Designing a minibinder against a Paenibacillus HAD family hydrolase

How does a small protein hold on to the edge of a strand? Backbone hydrogen bonds there must compete with water, while side chains must fit the nonpolar patches and charged groups on the neighboring helices. That is the problem posed by this site on a HAD family hydrolase from Paenibacillus.

The target sequence is: MRQTILFDLDDTLIHCNKYFNVVIQQFVDTMLTWFAGHRLSDEDIKHKQLEIDLAGVEIHGFKAERFPQSFIETYHFYSDFYDRTPRKEEEEWLYQLGNSVYEHSIEPYPMMDTTLQSLTDQGHELYLYTGGDATIQMRKIQEAGLHHYFGERIFVALHKTREFMETLIHTQQFERARTWMIGNSVRTDVLPAIEAGINAIHIPAQLEWKYNIVDITATPKGAFFTLPSLTEVPKVISDYSGKQAVNL

The 90-residue binder starts as: SVVVEIRYFPDYGTFVAKVTIDLEDDDGPERDVVYVPYPEEDVAAFAGSLDFTNFEERSRDTIEFAKEELEDLFGLYGVSVDEVEFRILR

All structures and effects on binding described here come from computation, not from experiment.

In the starting model, the binder's third strand runs along target residues I154 to A157. Its second helix lies against target A134, T135 and M138, while its first two strands and the loop between them face the target helix bearing F164, T167 and H170. Each variant is compared with the parent sequence, the best design up to that point. Replacements always refer to the binder.

What does D42E/E69P/L73F/L76P do to the starting design? Predicted affinity falls sharply, and the variant cannot be placed reliably on the target. In the parent, binder D42 grazes target H159. On the second helix, E69 forms a salt bridge with target K63, L73 rests against A134 and M138, and L76 also meets M138. Proline lacks a backbone NH, so two prolines could disrupt this helix, although the effect of each replacement cannot be separated.

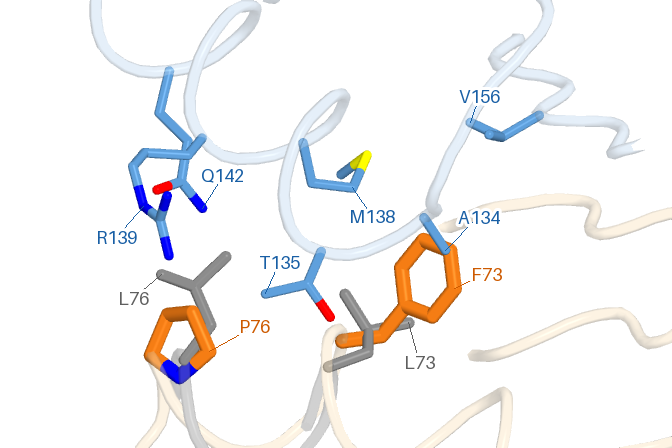
L73F and L76P are overlaid on the parent pose near target A134, T135 and M138, with old side chains gray, new ones orange and target residues blue. Dashes in these pictures mark polar contacts in a single prediction; a bond that most other predictions lack is treated as absent in the text.

How about Y35N/Y38N/E69D/L73F? Predicted affinity is again far lower, with no trustworthy model of the complex. Binder Y35 normally makes backbone hydrogen bonds with target I154 and V156 and lies against F155 and T171, while Y38 just reaches F164. Asparagine offers less nonpolar surface and is less suited to a strand, and aspartate shortens the reach toward target K63. Any of these could matter, as could L73F, which both variants share.

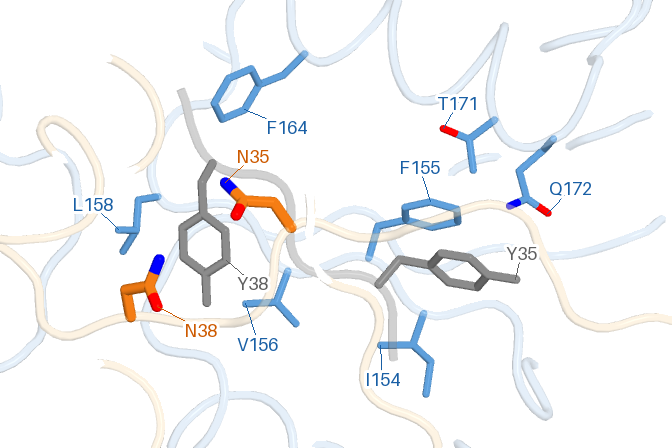
Y35N and Y38N are overlaid on the parent pose near target I154, F155, V156 and F164.

What happens with Y12H/D32A/V33I/D42N? This set is predicted to diminish binding greatly, leaving the binder's position uncertain. In the parent, Y12 leans on target E166 and H170, D32 on H147 and V33 on E152, with D42 at the fringe near H159. The variant removes two negative charges and reshapes these contacts, but nothing singles out a cause.

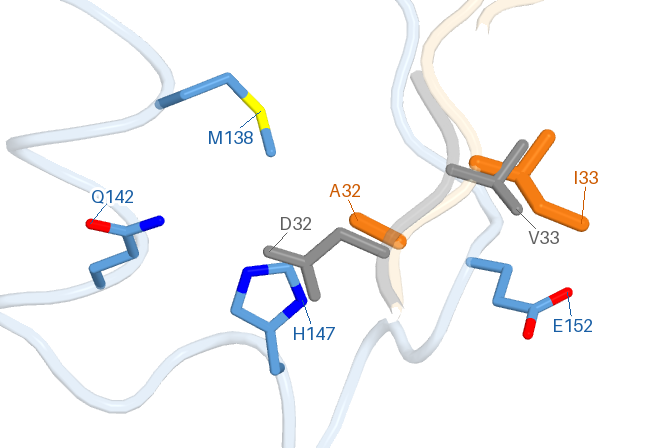
V33I and D32A are overlaid on the parent pose near target Q142, H147 and E152.

What does L73F do by itself? Predicted affinity drops steeply, and no dependable complex emerges. Binder L73 fits against target A134 and M138, and its backbone hydrogen-bonds to T135. Phenylalanine is also nonpolar, but its broad, rigid ring may suit this spot less well. This replacement alone could account for the first two results, so they say little about its companions.

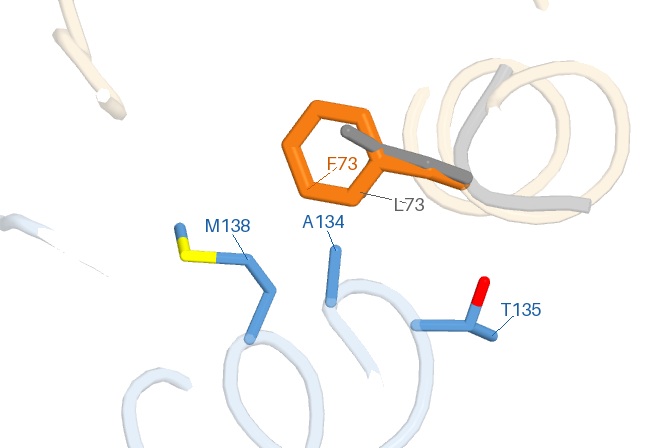
L73F is shown with target A134, T135 and M138.

And Y12T, in the loop between the binder's first two strands? Predicted affinity rises. The tyrosine lay against target E166 and H170, whereas the threonine gives up those contacts and hydrogen-bonds to T167. A short polar side chain appears to suit this partly polar helix face better than a large ring. Y12T is carried forward in the new parent sequence.

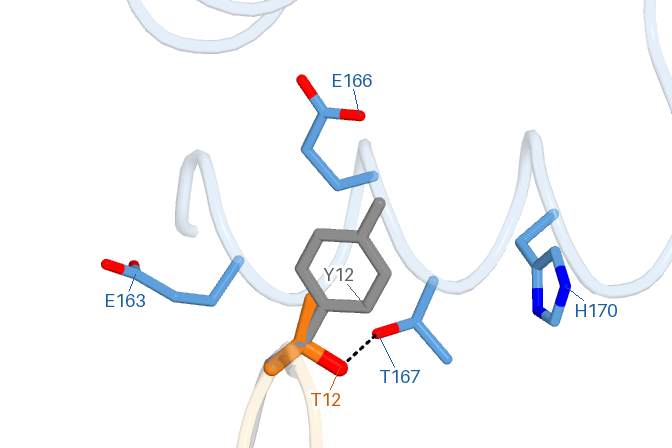
Y12T is shown with target E163, E166, T167 and H170.

How does L73F fare in this new background? It is still expected to reduce affinity, though less drastically, and this time the complex can be modelled. F73 keeps the leucine's contacts with target A134 and M138 and the backbone bond to T135, but nearby binder L76 loses touch with M138. The ring may therefore interfere with how the rest of the helix sits. Leucine stays.

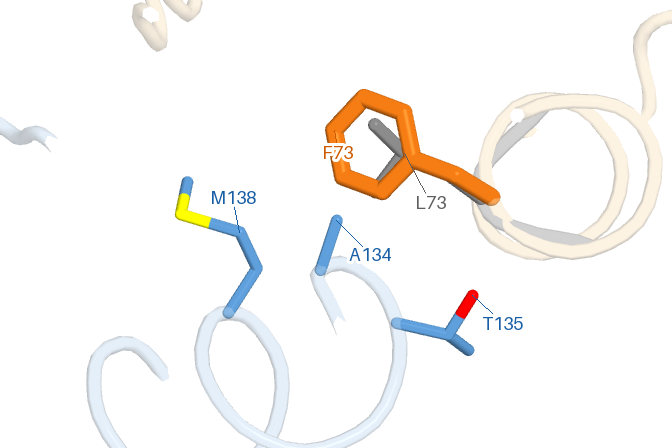
L73F appears beside target A134, T135 and M138.

What comes of Y35S/P37L/T62A/L76F? Together they are predicted to boost binding. Binder P37 met target A157 and F164. L37 keeps both, adds F155, and makes backbone hydrogen bonds with V156 and L158. Leucine supplies the backbone NH that proline lacks, which plausibly helps extend the strand pairing. S35 retains the backbone bonds to target I154 and V156 and the contact with F155, but loses T171.

On the binder's second helix, L76 touched target M138 and R139, and F76 spreads further to T135 and Q142. Position 62 has no persistent target contact before or after, and binder T12 gains one with E163. Positions 37 and 76 are the likeliest sources of the gain, but neither is tested alone. All four replacements join the parent sequence.

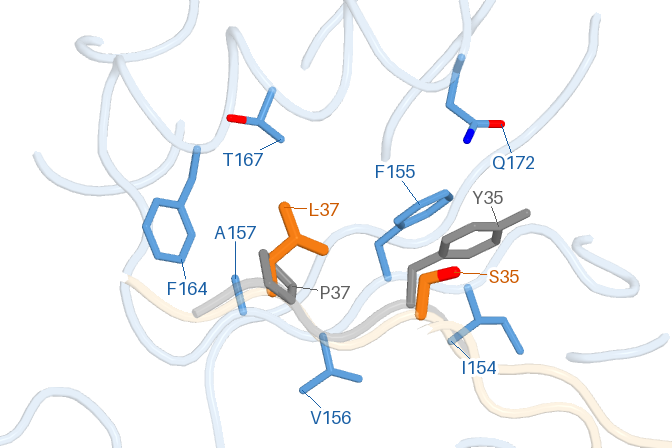
Y35S and P37L are shown with target I154, F155, V156, A157 and F164.

What is the effect of F9D, on the binder's first strand? Predicted affinity is essentially unchanged. The phenylalanine covered target T167, H170 and T171, while the aspartate hydrogen-bonds to H170 instead, and binder V34 loses contact with V156. The polar bond may roughly make up for the lost nonpolar surface. The parent keeps F9.

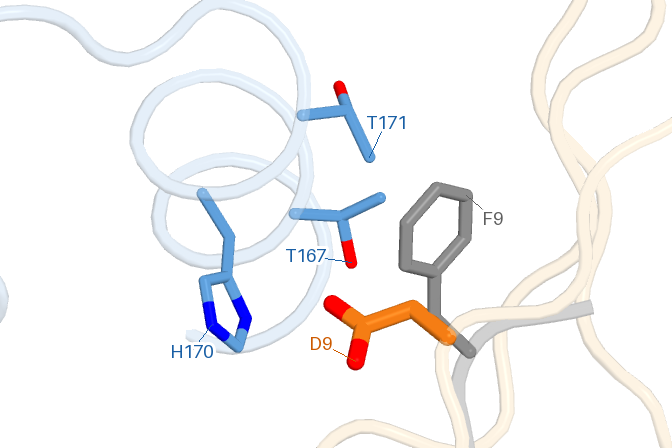
F9D is shown with target T167, H170 and T171.

Where does D32S/L37W/P39L/F76E lead? Predicted affinity is lower. Binder D32 now hydrogen-bonds to target Q142 and H147 in the parent, and serine holds neither. E76 forms a salt bridge with R139 and still touches T135, but gives up M138 and Q142. W37 keeps the leucine's contacts and adds T167 and L168, while L39 meets H159 and F164 as proline did.

Elsewhere, binder V36, D42 and D72 gain contacts, and F9, T12 and T14 lose some with the target helix opposite them. The losses at positions 32 and 76 may outweigh the new salt bridge, but the four replacements are judged only as a group, and none is kept.

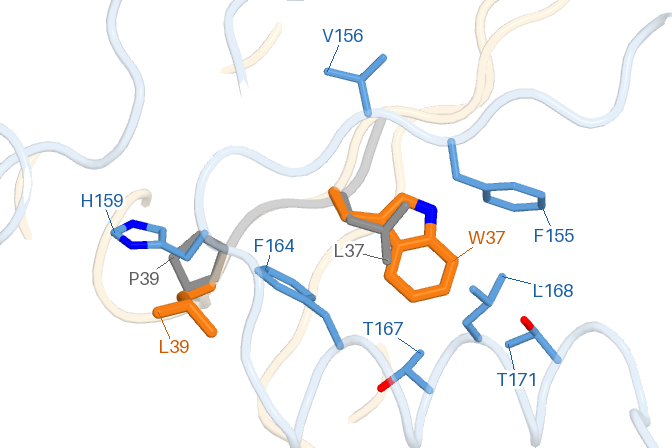
L37W and P39L are shown with target F155, H159, F164, T167 and L168.

What about V34I/S35K/L37F/Y77R? Predicted affinity is much lower, and the model finds no convincing way to seat the binder. In the parent, V34 nestles against target M138, I154 and V156, S35 and L37 pair with the target strand, and Y77 hydrogen-bonds to Q142. The variant adds bulk along the paired strand and two positive charges, one in the general area of target R139. Crowding or repulsion is possible, but neither is established.

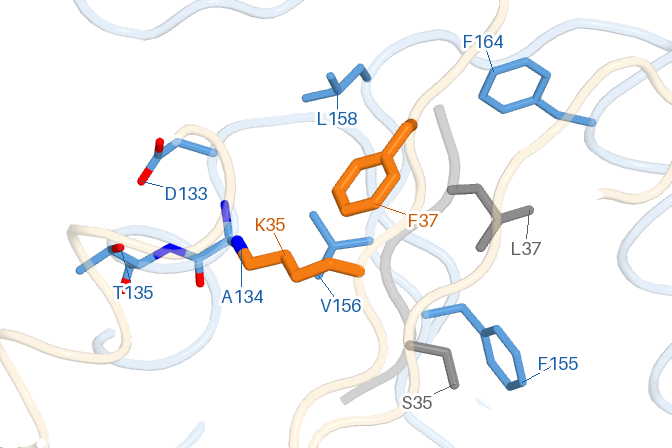
L37F and S35K are overlaid on the parent pose near target F155, V156, L158 and F164.

What if S35Y restores the original tyrosine? Predicted affinity stays about level. Both residues make backbone bonds with target I154 and V156 and touch F155, although binder Y38 loses its contact with L158 in the variant. The backbone seems to do most of the work here, and Y35S was probably not the source of the earlier gain. Serine remains.

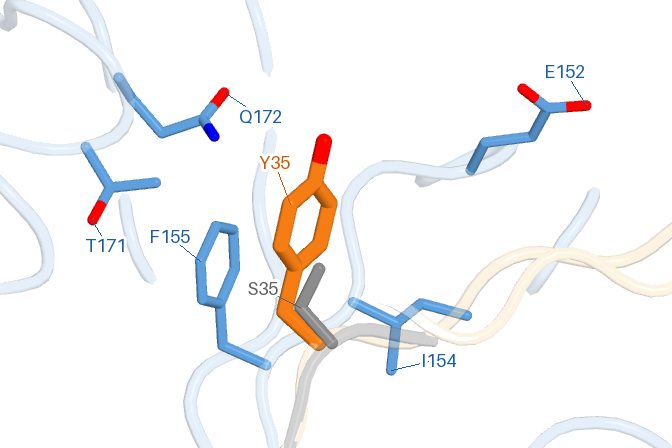
S35Y is shown with target I154, F155 and T171.

How does F9L/V16I/L37Y/E69Q compare? No clear change in affinity is predicted. Binder L9 keeps target T167 but loses H170 and T171, while I16 meets T167 more firmly than valine did. Y37 extends to T167 and L168 but drops the backbone bond with L158, and Q69 gives up the salt bridge with K63. Binder D32 gains M138, as T12 loses E163 and P39 loses H159. Gains and losses may cancel, and the parent stands. In this combination, at least, a ring at 37 is tolerated and the salt bridge is dispensable.

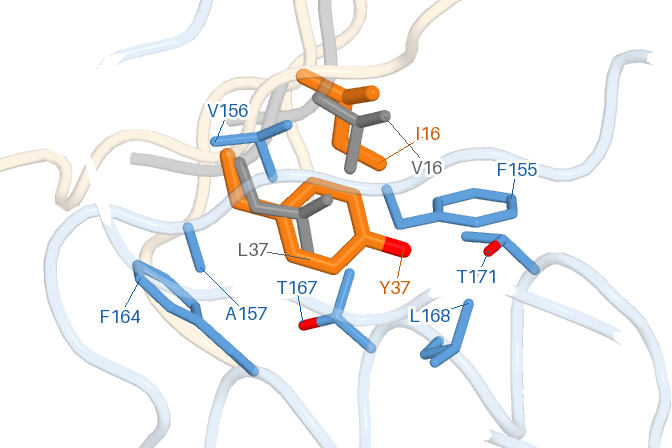
L37Y and V16I are shown with target F155, F164, T167 and L168.

What does V34I do alone? Predicted affinity hardly moves. Isoleucine keeps the valine's contacts with target M138, I154 and V156 and adds A134, and binder D42 gains a hydrogen bond to H159. Meanwhile, binder D32 loses H147 and L73 loses M138. The extra carbon seems to fit without net benefit, so valine stays. It is unlikely, by itself, to explain the result for V34I/S35K/L37F/Y77R.

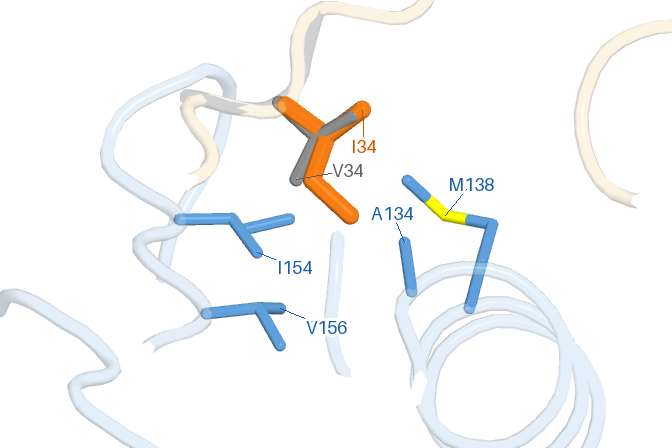
V34I is shown with target A134, M138, I154 and V156.

And V36A, next along the paired strand? Predicted affinity is much the same. The valine only brushes target A134 and V156, and the alanine brushes just V156. Binder L37 gains L168 but loses A157 and its backbone bond with L158, and D32 loses its hydrogen bond to H147. The side chain at 36 appears to contribute little, and the replacement is not adopted.

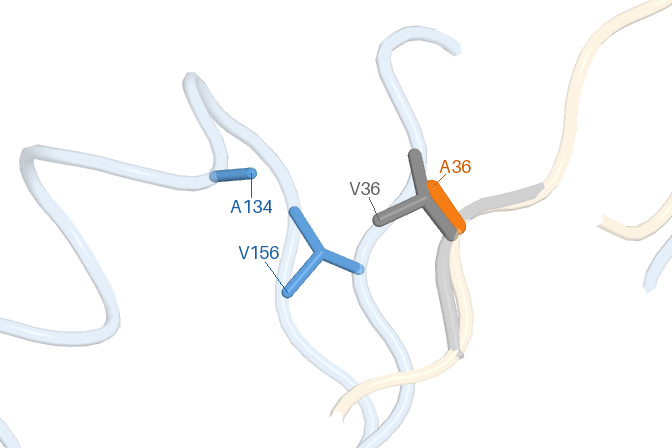
V36A is shown with target A134 and V156.

What follows from R31E/D42V/E69K/L73A? It is expected to reduce affinity severely, and no credible bound arrangement is found. In the parent, binder R31 pairs with target E152 and E69 with target K63, so both reversals would bring like charges together. Alanine at 73 removes most of the side chain that meets A134 and M138, while D42 has only glancing contact with L158 and H159. Repulsion and lost packing are plausible causes, in unknown shares.

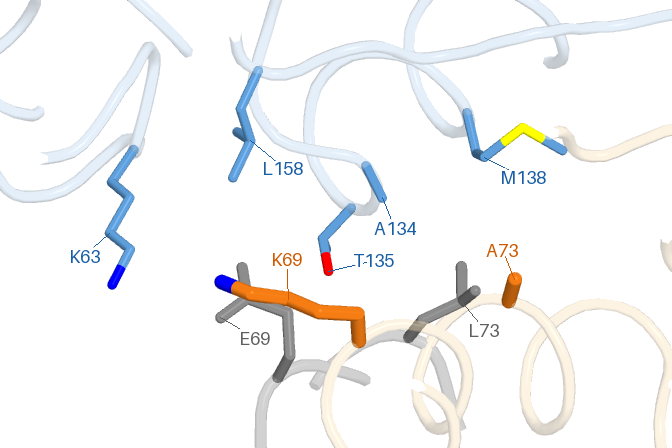
E69K and L73A are overlaid on the parent pose near target K63, A134, T135 and M138.

The best design overall carries Y12T/Y35S/P37L/T62A/L76F, with higher predicted affinity than the start and a confidently modelled interface.

Its sequence is: SVVVEIRYFPDTGTFVAKVTIDLEDDDGPERDVVSVLYPEEDVAAFAGSLDFTNFEERSRDAIEFAKEELEDLFGFYGVSVDEVEFRILR

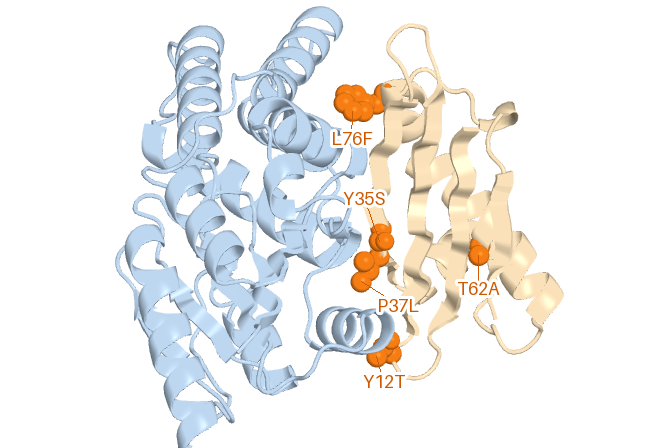
The final complex has the target in pale blue and the binder in pale orange, with side chains that differ from the start as orange spheres.

What, then, does this target want? The predictions favor a binder strand that pairs with target I154 to L158 through the backbone at positions 35 and 37. Serine and tyrosine serve equally at 35, and valine and isoleucine at 34. At 37, the best design has leucine, which offers a backbone NH and nonpolar contact with target F155 and F164. Around target M138, the predictions favor leucine at binder 73 and, on evidence from combined replacements, phenylalanine at 76. In the loop, they favor threonine at 12, hydrogen-bonding to target T167, while positions 9 and 36 are more forgiving.

The clearest thing to avoid is phenylalanine at 73. Prolines in the second helix, charge reversals opposite target E152 and K63, and removal of binder D32 also merit caution, though each appears only alongside other replacements in variants with lower predicted affinity.